The target, a helix-hairpin-helix domain-containing protein from Listeria (possibly just one domain of it): MLTNLILLPGIGKKMVLMIIEIGIEEVADLWGRNPLVLYEDTCDMRGERMDPCVLYTYRCAVYVAETDVAEQVVE

The starting nanobody, numbered sequentially along its chain: DVQLVESGGGVVQPGGSLRLSCVASGYTSSIFAMGWYRQAPGKEREKVAHIVYNGNTYYADSAKGRFTISRDESKNTVYLQMNSLRPEDTAAYYCRAKIRGSGEEYWGQGTLVTVSS

The site on the target combines acidic helix residues (E21, E40, D41, D44), hydrophobic ones (I22, V37, M45) and loop residues such as R33. Every structure and outcome here reflects a model's prediction, and none comes from a laboratory measurement. Each candidate is made from the reference, the best design so far, and compared with it.

## Position 32

What does F32→Y do in CDR1? Computed binding drops sharply. The phenylalanine rests against the target's I22, D41 and M45, while the tyrosine version cannot be placed with confidence. The added hydroxyl may have no room there, or no partner to repay its burial.

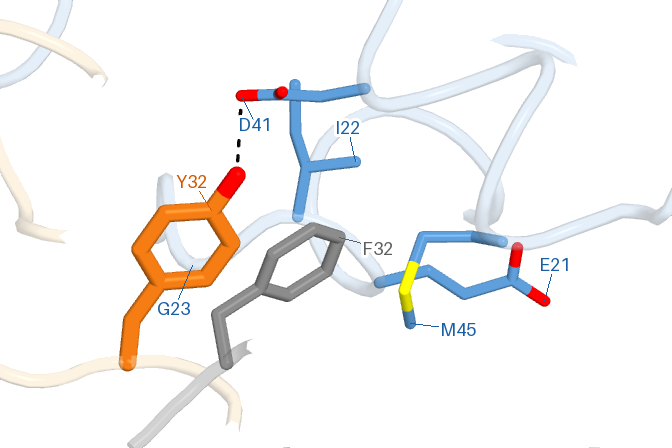
F32→Y near the target's I22, D41 and M45, with the old side chain gray, the new one orange and target residues blue. Only one of the repeated predictions is pictured each time, with dashes for its possible hydrogen bonds; some don't hold up in repeat predictions, and the text doesn't count them.

## Positions 50 and 53

How do H50→T and Y53→R fare together in CDR2? The candidate ranks far lower and has no reliable pose. In the reference, H50 hydrogen-bonds to the target's D44, and Y53 lies against M45 while bonding to the backbone of E21. Either replacement could be responsible.

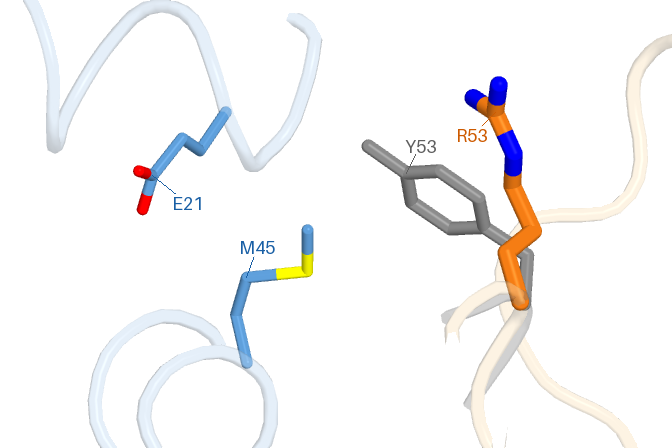
Y53→R laid onto the reference pose, beside the target's E21 and M45.

## Glutamine at 53

What about Y53→Q alone? It is a poorer predicted binder, with an uncertain placement. Glutamine can still donate a hydrogen bond, but it lacks the ring that covers the target's M45, which may be the greater loss.

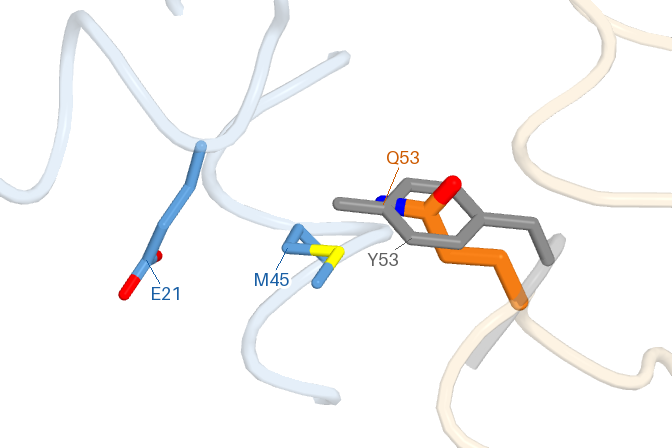
Y53→Q with the target's E21 and M45.

## Proline at 52

How does CDR2 take V52→P? Computed binding goes up. Valine sits against the target's D44, whereas proline meets M45, and the whole pose shifts. The binder's N54 and N56 give up their hydrogen bonds to the target backbone. In exchange, H50 bonds to the backbone of D44, and Y58 both touches M45 and bonds to its backbone.

Proline restricts the loop and may favor this arrangement. The candidate becomes the reference.

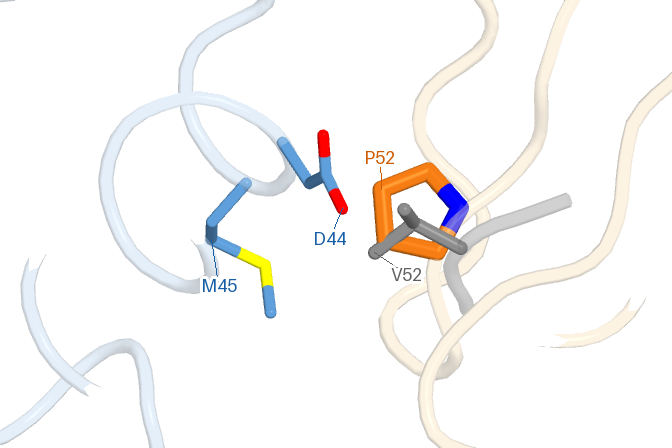
V52→P with the target's D44 and M45.

## Leucine at 101

What follows from G101→L in CDR3? Computed binding hardly moves. Glycine only grazes the target's R33 and V37. Leucine reaches I22, I24 and R33, and its backbone hydrogen-bonds to D41. These contacts do not explain the tie, and glycine stays.

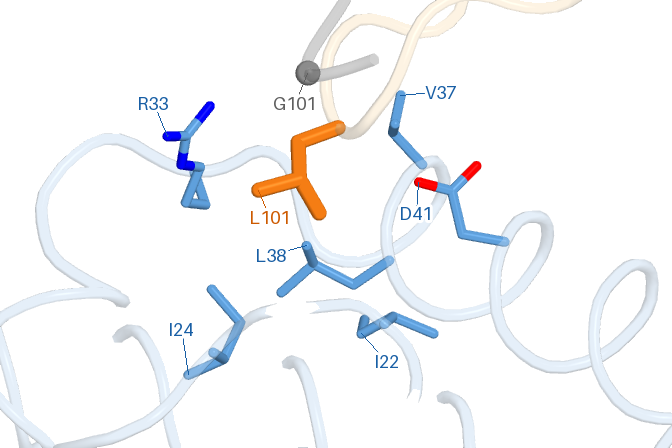
G101→L among the target's I22, I24, R33 and D41.

## Threonine at 98

Where does K98→T land, also in CDR3? Far behind in the prediction, without a dependable pose. Lysine forms salt bridges with the target's D41 and D44 and bonds to the backbone of E40. Short, neutral threonine probably cannot reach this acidic cluster, and it offers no opposing charge.

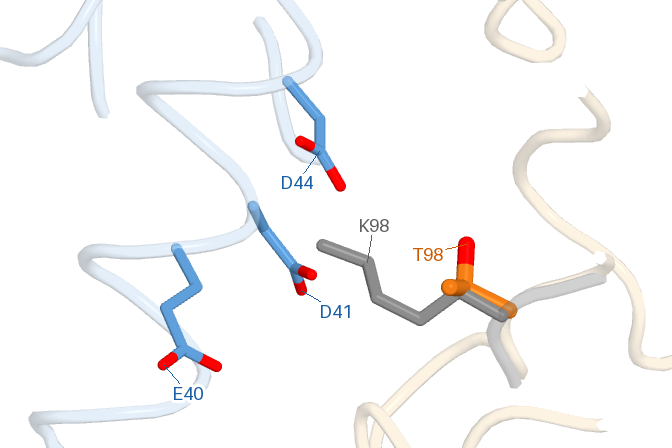
K98→T laid onto the reference pose, facing the target's E40, D41 and D44.

## Aspartate at 52

What happens with P52→D? The candidate is a much poorer predicted binder, and its position is unresolved. Proline gives the target's M45 a nonpolar neighbor. Aspartate would bring a negative charge close to D44, a plausible source of repulsion.

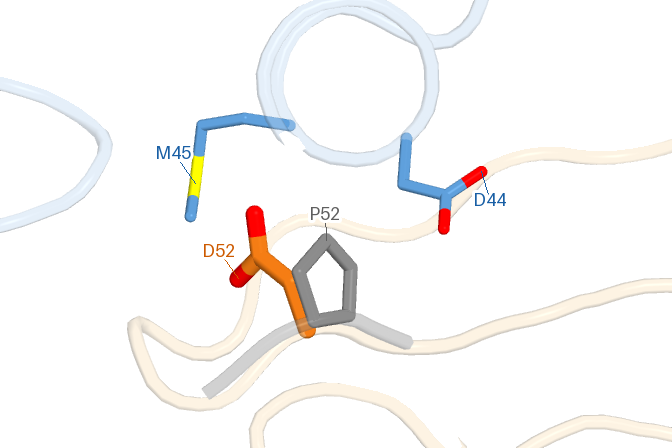
P52→D laid onto the reference pose, near the target's D44 and M45.

## Arginine at 98

How does K98→R compare? It ranks higher. Arginine keeps the salt bridges to the target's D41 and D44, and lies against E40 where lysine bonded to that residue's backbone. Its broad, charged tip may span the acidic cluster better. R98 joins P52 in the reference.

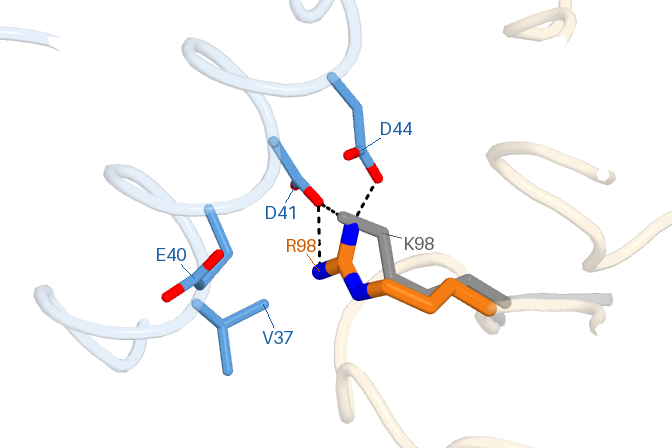
K98→R with the target's V37, E40, D41 and D44.

## Leucine at 102

What does S102→L bring to CDR3? Computed binding falls steeply, and no trustworthy pose emerges. Serine only brushes the target's V37, so lost contacts do not account for the result.

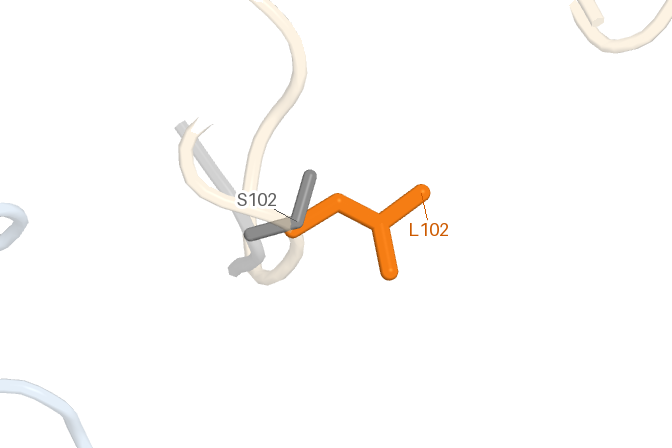
S102→L laid onto the reference pose, with no target residue close enough to draw.

## Serine at 53

How does Y53→S do? It ranks far lower and cannot be reliably positioned. Tyrosine's role in this reference is to cover the target's M45. Like glutamine, serine probably fails to replace that broad ring surface.

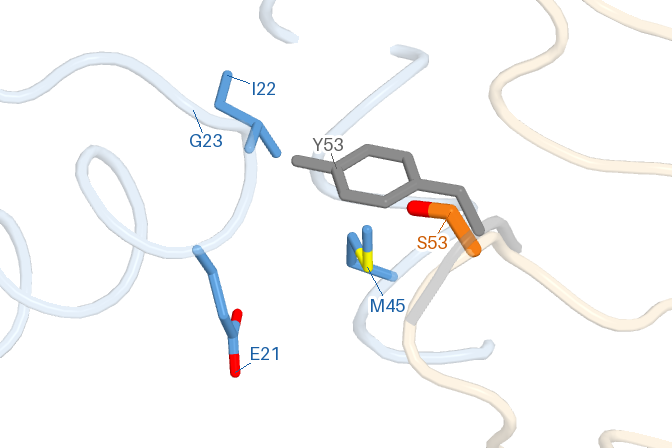
Y53→S near the target's E21, I22, G23 and M45.

## Positions 32 and 53

What if F32→Y comes with Y53→H? The pair comes out far behind in the prediction, with no settled pose. The original rings both touch the target's M45, and F32 also meets I22, D41 and D44. F32→Y was already costly alone, so this says little about histidine.

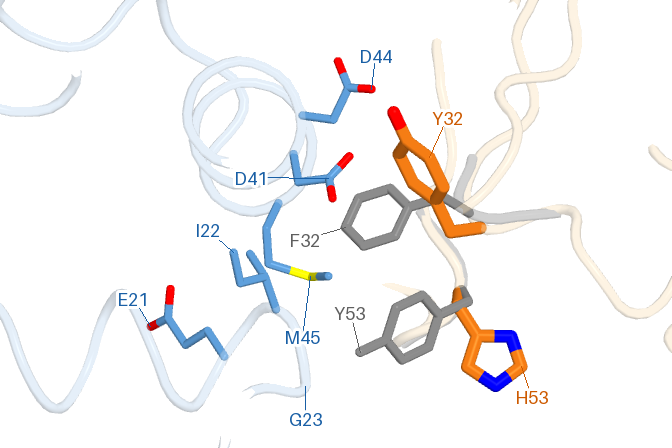
F32→Y and Y53→H laid onto the reference pose, around the target's I22, D41, D44 and M45.

## Positions 50 and 54

What comes of H50→Y with N54→I in CDR2? A much poorer predicted binder, whose placement is doubtful. H50 sits against the target's D44 and bonds to its backbone, while N54 touches M45. The larger tyrosine might crowd D44, but isoleucine could equally be the cause.

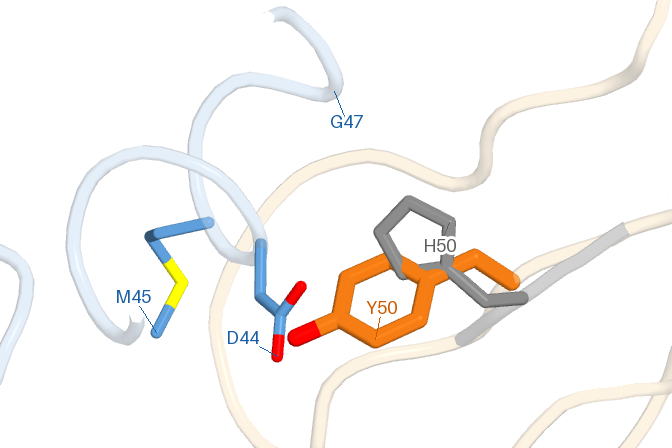
H50→Y laid onto the reference pose, beside the target's D44, M45 and G47.

## Positions 33 and 52

How do A33→R in CDR1 and P52→K in CDR2 perform? Computed binding goes far down, leaving no convincing pose. Alanine and proline both fit against the target's D44, and proline also touches M45. Positive charges might seem to suit an acidic surface, but these long side chains may not fit.

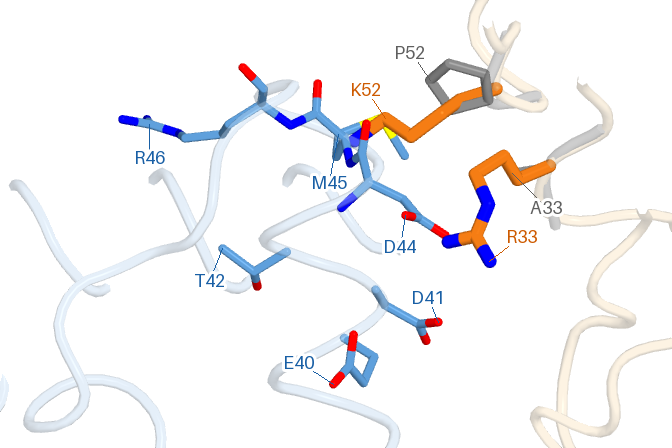
A33→R and P52→K laid onto the reference pose, near the target's D41, D44 and M45.

## Positions 53 and 56

Where do Y53→H and N56→L leave the design? It ranks far lower, and the model cannot place it firmly. Y53 covers the target's M45, which N56 hardly reaches. Losing tyrosine would fit the earlier results, though the two effects cannot be separated.

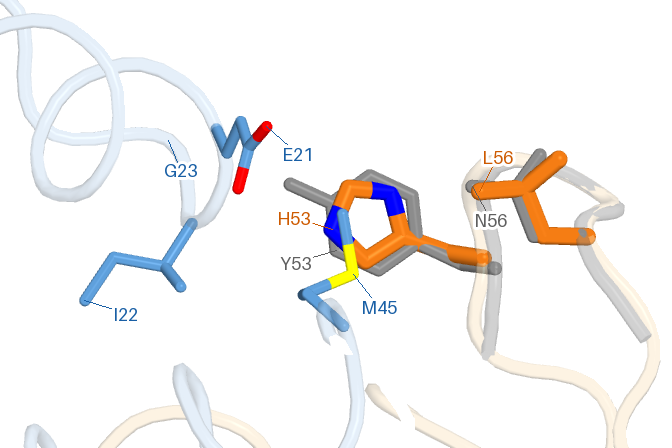
Y53→H and N56→L near the target's E21, I22, G23 and M45.

## Lysine at 33

What does A33→K do by itself? The candidate falls far behind in the prediction and lacks a reliable pose. Alanine nestles against the target's D44. Lysine's charge is complementary, so its size is the likelier problem.

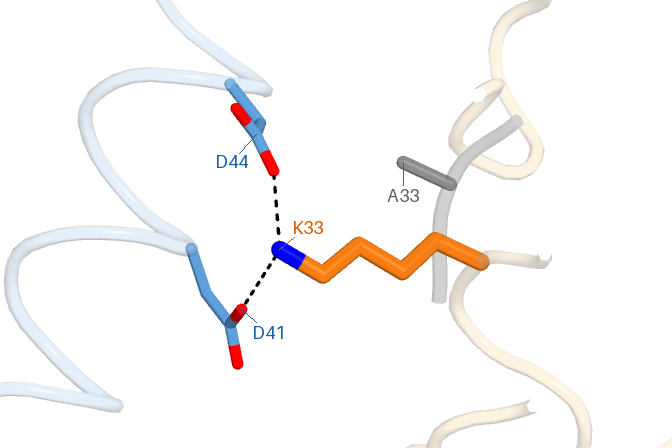
A33→K with the target's D41 and D44.

## Positions 32 and 98

What about F32→P together with R98→T? Computed binding is much weaker, and the pose uncertain. The candidate loses both the ring against the target's I22 and M45 and the charge paired with D41 and D44. Threonine at 98 already did badly alone, so proline's share is unknown.

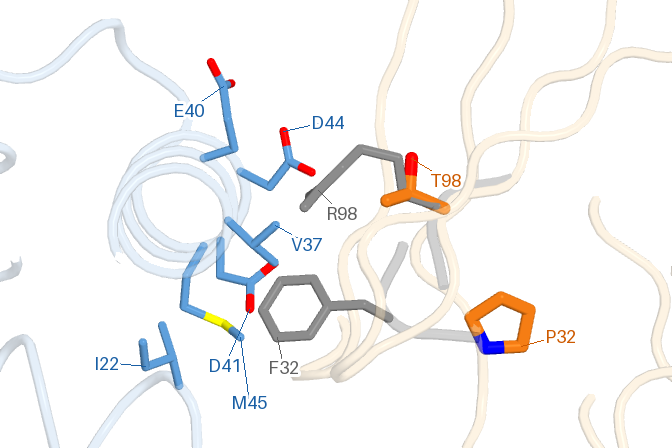
F32→P and R98→T laid onto the reference pose, facing the target's I22, E40, D41, D44 and M45.

## Positions 33 and 101

How does A33→S fare with G101→H? This is a better predicted binder. Serine stays small but hydrogen-bonds to the target's D44, which alanine only touched. Histidine rests against the target's R33 and bonds to it, where glycine made only slight contact.

Nearby, the binder's H50 trades packing on D44 for a bond to its side chain, and R98 settles against D41. Neither replacement is isolated here, and both enter the reference.

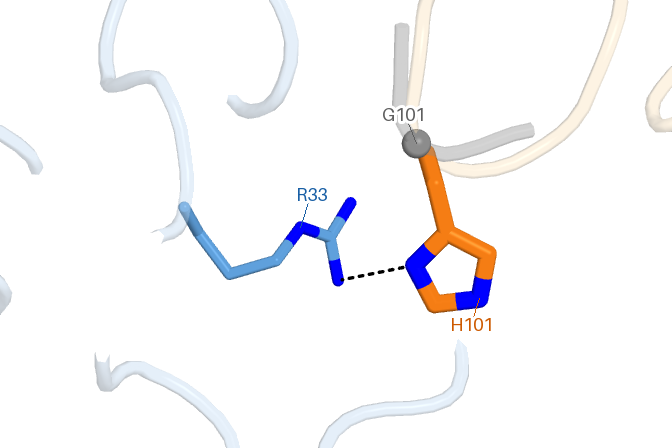
G101→H beside the target's R33.

## From histidine to leucine

What changes with H101→L? The candidate ranks about level. Leucine loses the hydrogen bond to the target's R33 but still touches it, reaches I24 and bonds to D41 through its own backbone. The binder's H50 loses its bond to the D44 side chain, and R98 shifts its packing from D41 to D44.

Leucine has now tied with both glycine and histidine, hinting that serine at 33 supplied the preceding gain. H101 stays.

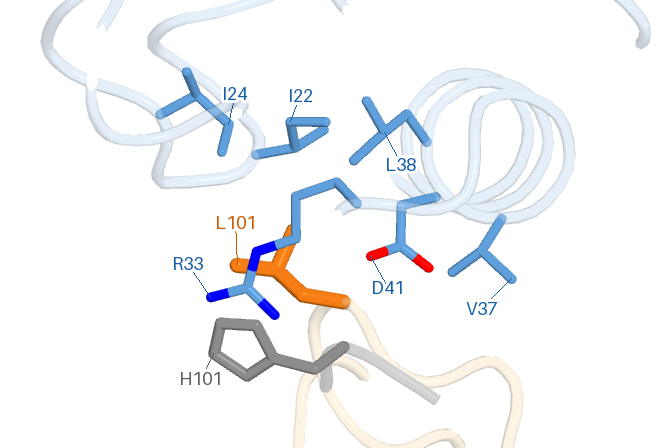
H101→L among the target's I22, I24, R33 and D41.

## Positions 101 and 102

And H101→L combined with S102→V? Computed binding is essentially unchanged. Leucine again gives up the bond to the target's R33, touching I22, I24 and R33 and making a backbone bond to D41. Valine merely skims R33 and V37.

The binder's H50 and R98 change as before, and Y53 loses a bond to the target's G23 backbone. The contacts do not show why valine is tolerated at 102 when leucine was not. The reference stands.

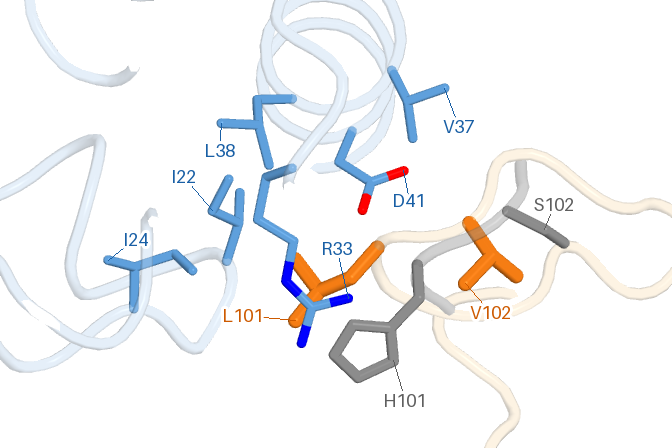
H101→L and S102→V near the target's I22, I24, R33, V37 and D41.

## What the target wants

The best design carries A33→S, V52→P, K98→R and G101→H. It ranks far higher than the start, with a confidently predicted interface.

Its sequence: DVQLVESGGGVVQPGGSLRLSCVASGYTSSIFSMGWYRQAPGKEREKVAHIPYNGNTYYADSAKGRFTISRDESKNTVYLQMNSLRPEDTAAYYCRARIRHSGEEYWGQGTLVTVSS

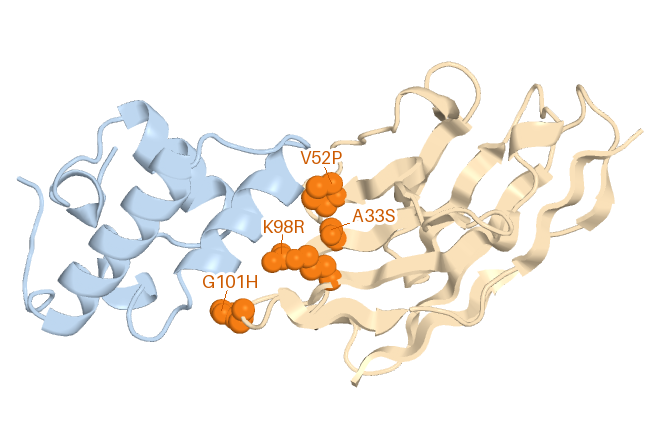
The final complex, with the target pale blue, the binder pale orange and side chains that differ from the start as orange spheres.

The predictions favor rings and compact packing around the target's M45. The binder's F32 covers it along with I22, while P52, Y53, N54 and Y58 gather around it. The tyrosines also bond to the target backbone, Y53 at E21 and G23, and Y58 at M45.

For the acidic patch, they favor a long positive side chain at binder position 98, preferably arginine, which finally pairs with the target's E40 and D41. The target's D44 is met by hydrogen bonds from a small serine at 33 and histidine at 50, although H50 is only ever replaced alongside another residue. Position 101 is more permissive, with histidine and leucine ranking alike.

The predictions argue against tyrosine at 32, long basic residues at 33, charged residues at 52, giving up the tyrosine at 53, threonine at 98 and leucine at 102. On this acidic surface, positive charge appears to help only where there is room for it.